The target is a (2Fe-2S)-binding protein from Bacteroidota.

Target sequence: MPTITFKNKTISCKPGEILRDALHRHKLNVHNGHARILNCRGFGSCGTCAVKILGKVNPHTVKEQIRLSFPPHCQDNGLRLACQVSVTEDIVITKYPGFWGEQVK

Starting minibinder sequence: MLEKFKKYLEEAKNNPKYKKDFEESMKEVGDDPLPQGYTAKMFAFAVAIDENPDLSLEEKRELLKEENKLGMEIEKELQ

All structures and binding outcomes here are computational predictions, and none has been measured.

## Candidate 1: V29H+E67L

The binder bearing V29H+E67L is predicted to engage the target far less tightly than the parent sequence, here the starting design. In the parent, V29 rests against target L38 and E67 forms a salt bridge with target R67. Histidine is more polar than valine, and leucine cannot pair with a charge. Either could matter, but the model cannot place this binder reliably. Neither mutation is kept.

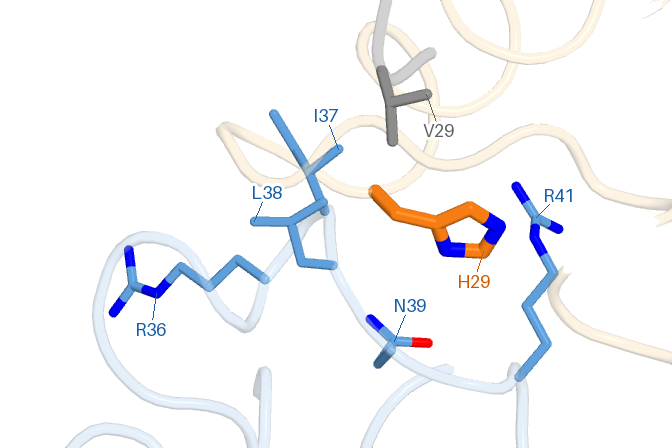
V29H laid onto the parent's pose near target I37, L38 and R41, with the old side chain gray, the new one orange and target residues blue. Dashes in these pictures mark polar contacts in a single prediction; the description keeps to bonds found in a majority of the models.

## Candidate 2: N68T

The N68T variant is a better predicted binder than the parent sequence. On helix 4, N68 hydrogen-bonds to target R67 and the backbone of P71, and leans on F70. Threonine preserves that bonding while trading F70 for target P72 and W100, so its methyl group probably suits this nonpolar patch. N68T is carried forward.

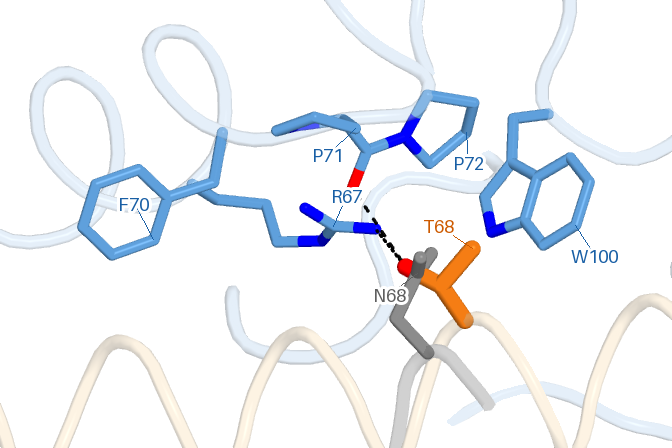
N68T with target R67, F70, P71, P72 and W100.

## Candidate 3: Y18S

Take Y18S, which greatly hurts predicted binding. In the parent, Y18 on helix 2 lies against target F43, an aromatic loop residue. The variant yields no dependable complex, but serine is presumably too small to replace the ring's contact. Tyrosine stays.

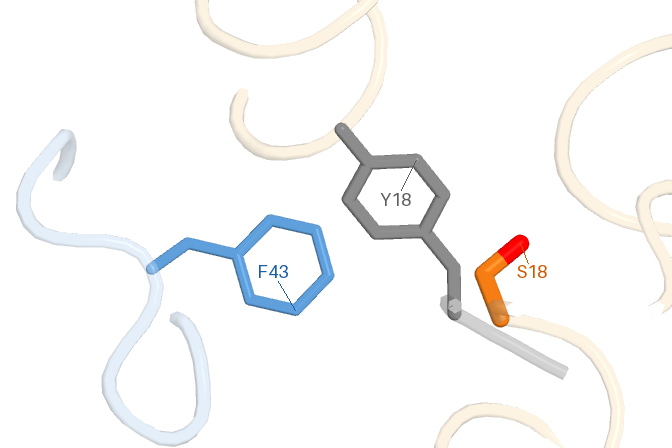
Y18S with target F43.

## Candidate 4: V29W+M42L

V29W+M42L is expected to weaken the complex. Tryptophan settles against target I37 and L38, which valine only grazes. On helix 3, leucine keeps methionine's contacts with target N39 and C40, adding C46 and a backbone hydrogen bond to S45. These apparent gains do not explain the decline, and the pair is dropped.

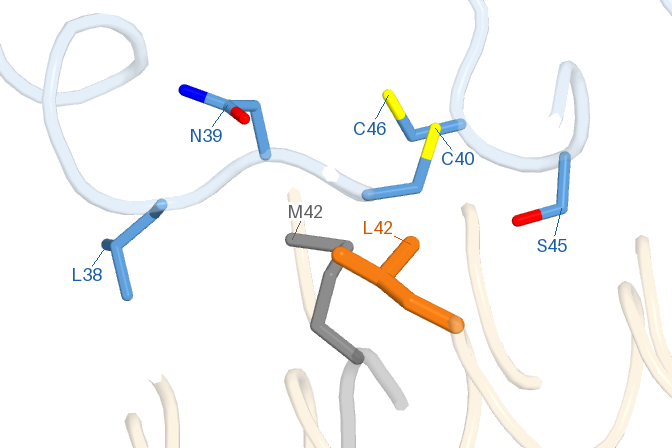
M42L with target L38, N39, C40, S45 and C46.

## Candidate 5: S25D

For S25D, the model expects binding to fall. Serine's hydrogen bond to target R41 becomes a salt bridge, and binder P35 and M72 pick up target L38 and W100, respectively. That sounds favorable, but the binder already offers R41 the acids D21, E24 and E28, and another may crowd the negative charge. Serine stays.

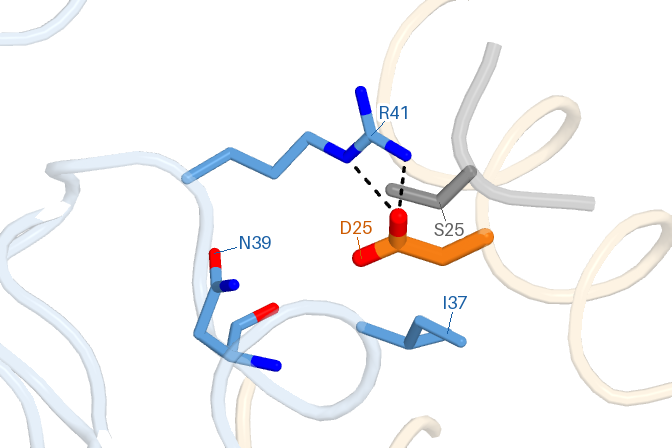
S25D with target I37, N39 and R41.

## Candidate 6: S25R+F45L+E67F

With S25R+F45L+E67F, the binder is predicted to hold the target far less tightly, and the set is discarded. In the parent, S25 hydrogen-bonds to target R41, F45 brushes target S45, and E67 meets target C46 and R67. Placing arginine beside arginine and removing a salt bridge both look costly, though no reliable bound structure emerges to distinguish them.

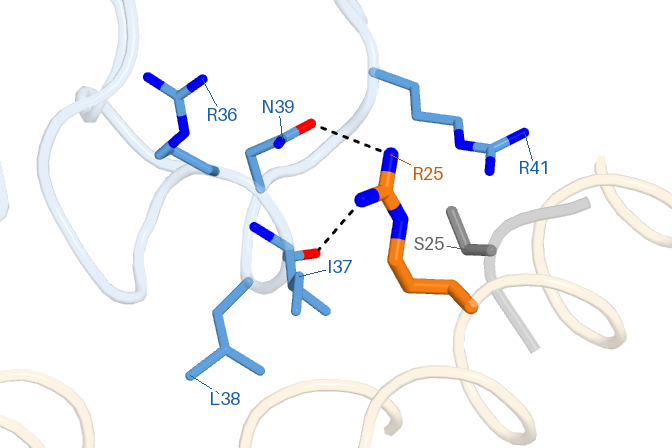
S25R with target I37, L38, N39 and R41.

## Candidate 7: L64V

L64V makes a worse predicted binder than the parent sequence. Leucine spans target I66, R67 and F70, whereas valine no longer reaches I66. Binder K60 gains contact with target I66, and binder M72 with target W100, apparently without making up for the shorter side chain. Leucine stays.

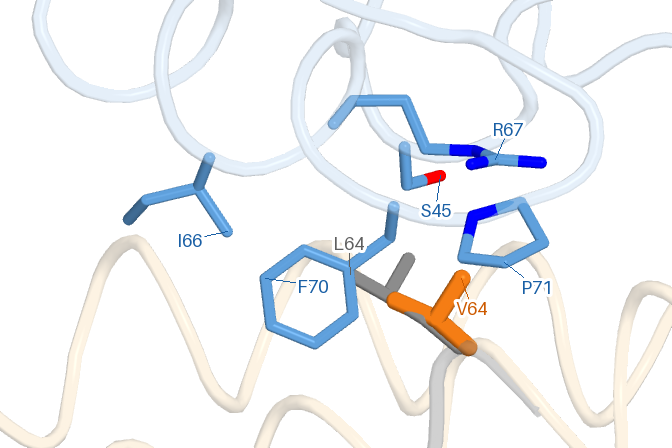
L64V with target I66, R67 and F70.

## Candidate 8: A46M+R61Y+T68D

Consider A46M+R61Y+T68D, which badly hurts modelled binding and is not kept. The parent's A46 sits lightly against target C40, F43 and S45, its R61 meets target F70, and its T68 touches target P72 and W100. Methionine may be too bulky, or aspartate too polar for its neighbors, but the variant's placement is too uncertain to tell.

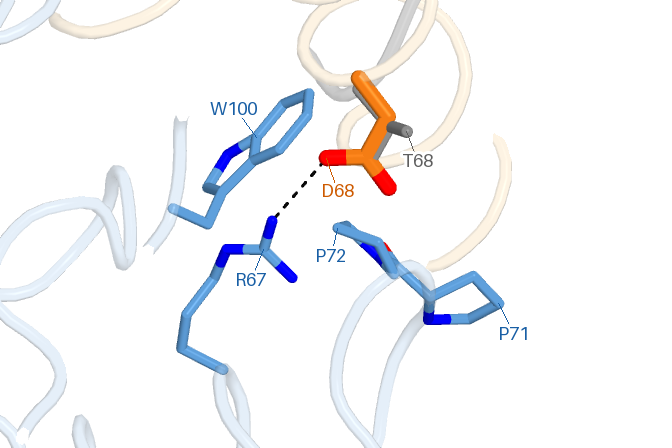
T68D with target R67, P71, P72 and W100.

## Candidate 9: E24Q+L64R+E75D

E24Q+L64R+E75D is expected to weaken the complex greatly. Glutamine still touches target R41 but loses the salt bridge. Arginine hydrogen-bonds to the backbone of target S45, yet gives up I66 and brings positive charge close to target R67. Aspartate keeps glutamate's contact with target F99. Poorer charge matching is a plausible cause, and the parent stands.

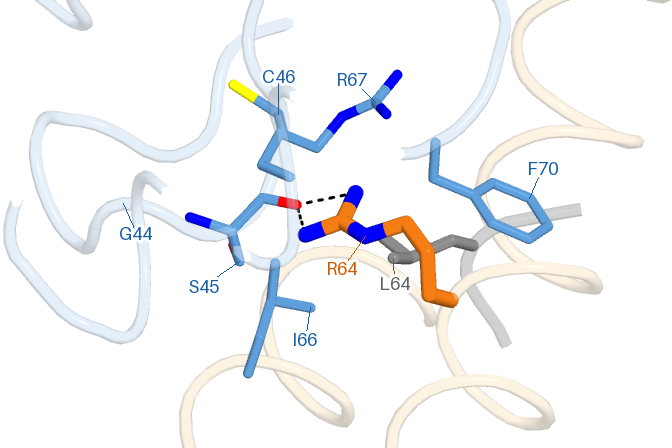
L64R with target S45, I66, R67 and F70.

## Candidate 10: R61Y+E75D

For R61Y+E75D, the model expects binding to rise. Where arginine meets only target F70, tyrosine also covers I66 and hydrogen-bonds to S69, a natural fit for a ring with a polar tip. Aspartate retains target F99 and adds W100, although it approaches the like-charged target E102. The mutations are not tested separately, and both are carried forward.

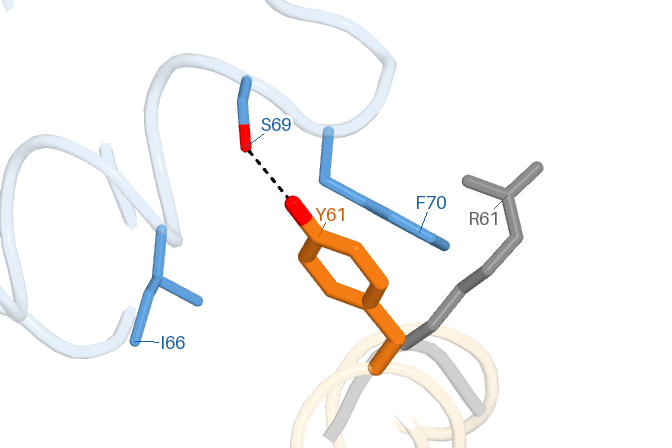
R61Y with target I66, S69 and F70.

## Candidate 11: K41R+G71A

The binder bearing K41R+G71A is predicted to engage far less tightly than the parent sequence. Binder position 41 makes no lasting target contact with either side chain. Alanine meets target F99 and W100, where glycine only skims W100. Elsewhere, binder K17 loses target F43 and binder D21 loses its salt bridge to target R41, suggesting an indirect cost. The pair is set aside.

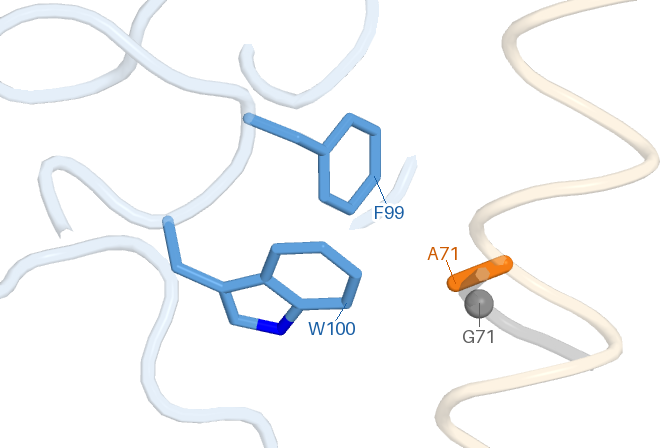
G71A with target F99 and W100.

## Candidate 12: S25E+T68I

S25E+T68I gives a much worse predicted binder and is dropped. Glutamate replaces serine's hydrogen bond to target R41 with a salt bridge and bonds to the target N39 backbone. Isoleucine lacks threonine's hydroxyl and loses the hydrogen bond to target R67. Binder L57 and Y61 also leave target I66, and Y61 releases target S69. Acid crowding and a less well seated helix 4 could both contribute.

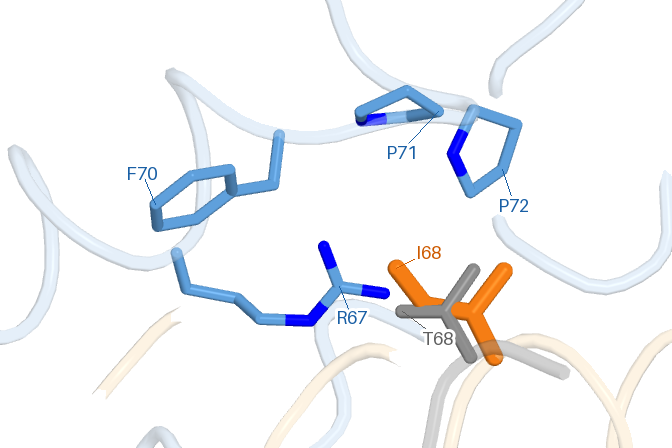
T68I with target R67, F70, P71 and P72.

## Candidate 13: G71A

Now take G71A alone, which leaves predicted binding about unchanged. The added methyl firms up contact with target W100, while binder D75 loses both that residue and its unfavorable approach to target E102. This points to K41R, alone or in combination, as the liability in candidate 11. The parent keeps glycine.

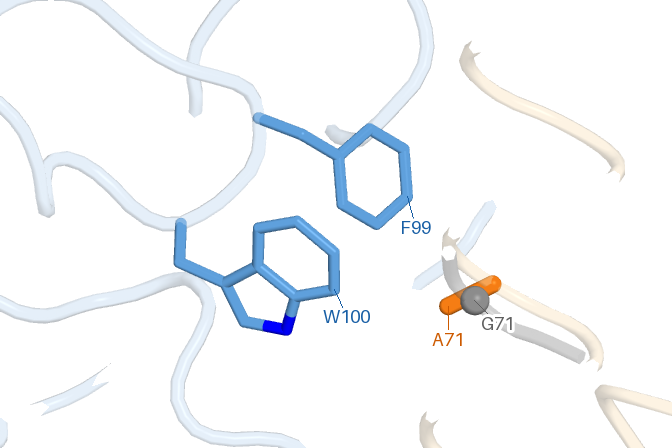
G71A with target F99 and W100.

## Candidate 14: Y18V+K60R

Y18V+K60R is expected to weaken the complex severely. Valine still touches target F43, and arginine, like lysine, hardly reaches target I66. However, binder K17 loses target F43 and binder L57 loses target I66. Valine may cover F43 less well than tyrosine does, though its effect is not isolated. Neither mutation is kept.

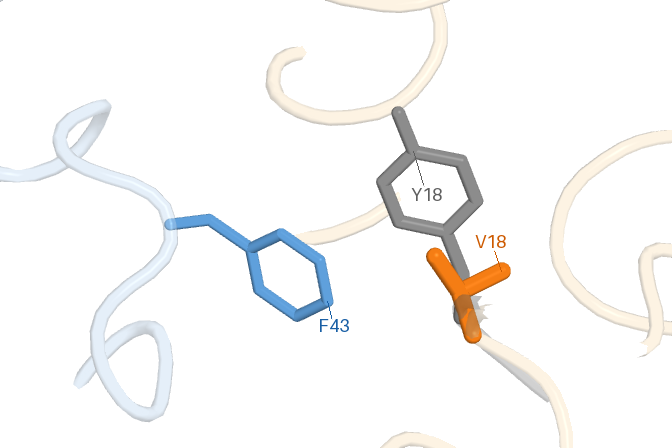
Y18V with target F43.

## Candidate 15: A46R

For A46R, the model expects binding to fall steeply. Arginine keeps alanine's contact with target F43 and hydrogen-bonds to the target C40 backbone. Binder D50 gains target F43, but binder K17 and D21 lose it, and D21's salt bridge to target R41 breaks. The long side chain probably disturbs how helix 2 meets this loop. Alanine stays.

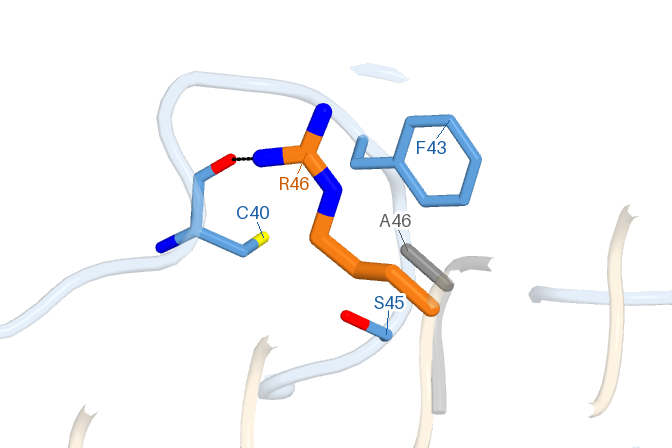
A46R with target C40, F43 and S45.

## Candidate 16: Y18L+A46H

With Y18L+A46H, the binder is predicted to grip far less tightly than the parent sequence. Both positions still touch target F43, and histidine adds a hydrogen bond to target K63. Yet binder K17, M42 and F43 lose target F43, L38 and C40, respectively. The missing ring at 18 or the added bulk at 46 could spoil the fit, and the pair is discarded.

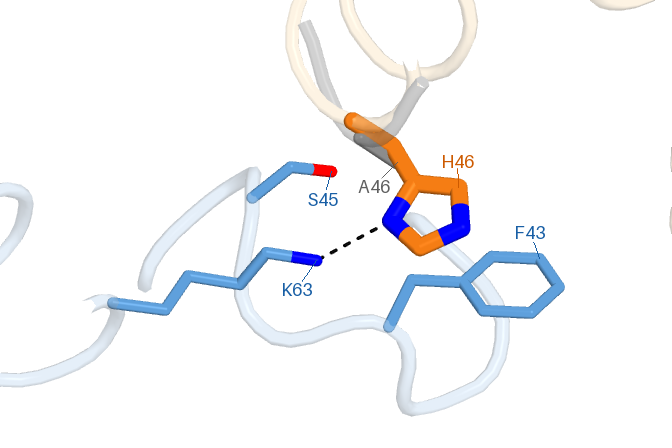
A46H with target F43, S45 and K63.

## Candidate 17: K41R+I49S+G71A

K41R+I49S+G71A makes a better predicted binder than the parent sequence, and all three mutations are carried forward. Serine largely withdraws from target K63, which isoleucine leans on, and binder D50 now lies against that lysine. Alanine presses on target W100, binder D75 leaves target F99, W100 and E102, and binder position 41 still has no stable partner.

Only I49S separates this from candidate 11, so it makes the difference in this background, perhaps by giving D50 better access to the lysine. Its effect alone is untested.

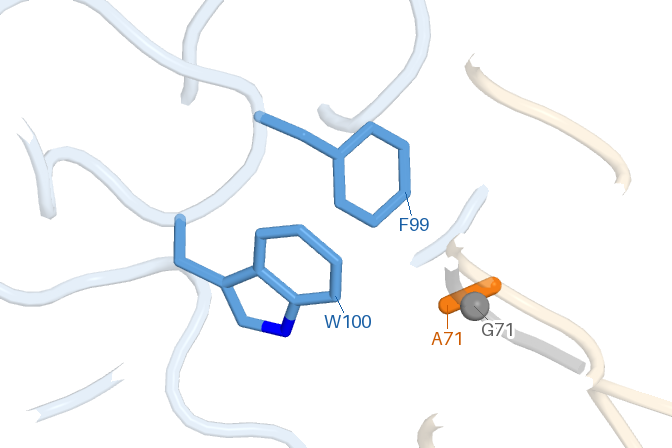
G71A with target F99 and W100.

## Candidate 18: D21E+E24R

Consider D21E+E24R, which hurts predicted binding. In the parent, both acids form salt bridges with target R41. Glutamate at 21 still touches target R41 and F43 but loses the bridge, while arginine at 24 makes no persistent contact. The lost charge pairing is the likely cost, and the parent stands.

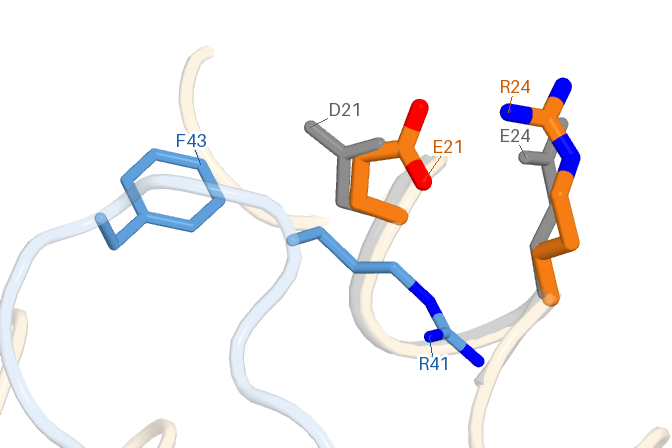
D21E+E24R with target R41 and F43.

## What the target wants

The best design is candidate 17, which carries K41R+I49S+R61Y+T68 in place of N68, along with G71A+E75D, and is predicted to bind far better than the start.

Final sequence: MLEKFKKYLEEAKNNPKYKKDFEESMKEVGDDPLPQGYTARMFAFAVASDENPDLSLEEKYELLKEETKLAMEIDKELQ

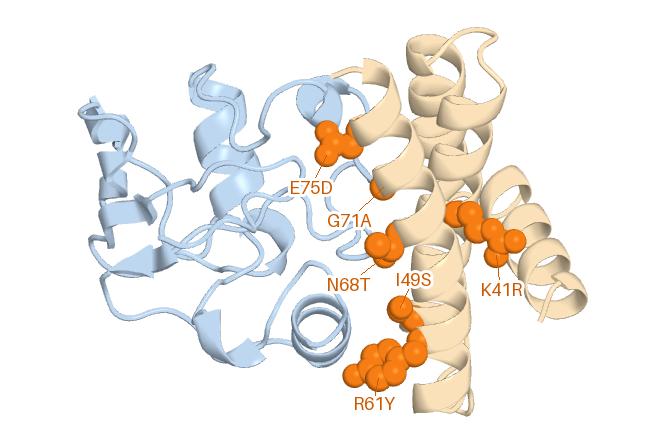
The whole final complex, with the target pale blue, the binder pale orange and side chains that differ from the start as orange spheres.

Around target R41 and F43, the predictions favor acids at binder positions 21, 24 and 28 for the arginine, with binder K17, Y18, F43 and A46 surrounding the phenylalanine. Tyrosine at 18 and a small residue at 46 look especially important, since every candidate changing either fares much worse. Neutral serine is preferred to aspartate at 25. Nearby, binder Y38, M42 and I74 supply nonpolar surface for target L38.

Along target I66 to F70, the predictions favor tyrosine at binder position 61, leucine's reach at 64, and threonine at 68 to hydrogen-bond with target R67. Binder E67 pairs with the same arginine, though it is only ever replaced alongside other mutations. At target K63, they favor D50 with a small polar neighbor at 49, at least in the company of K41R+G71A.

The things to avoid, on these predictions, are bulk at 46, smaller side chains at 18 or 64, and probably positive charge facing either target arginine. An added hydrogen bond or salt bridge is no guarantee of better predicted binding, particularly when neighboring contacts are lost to make it.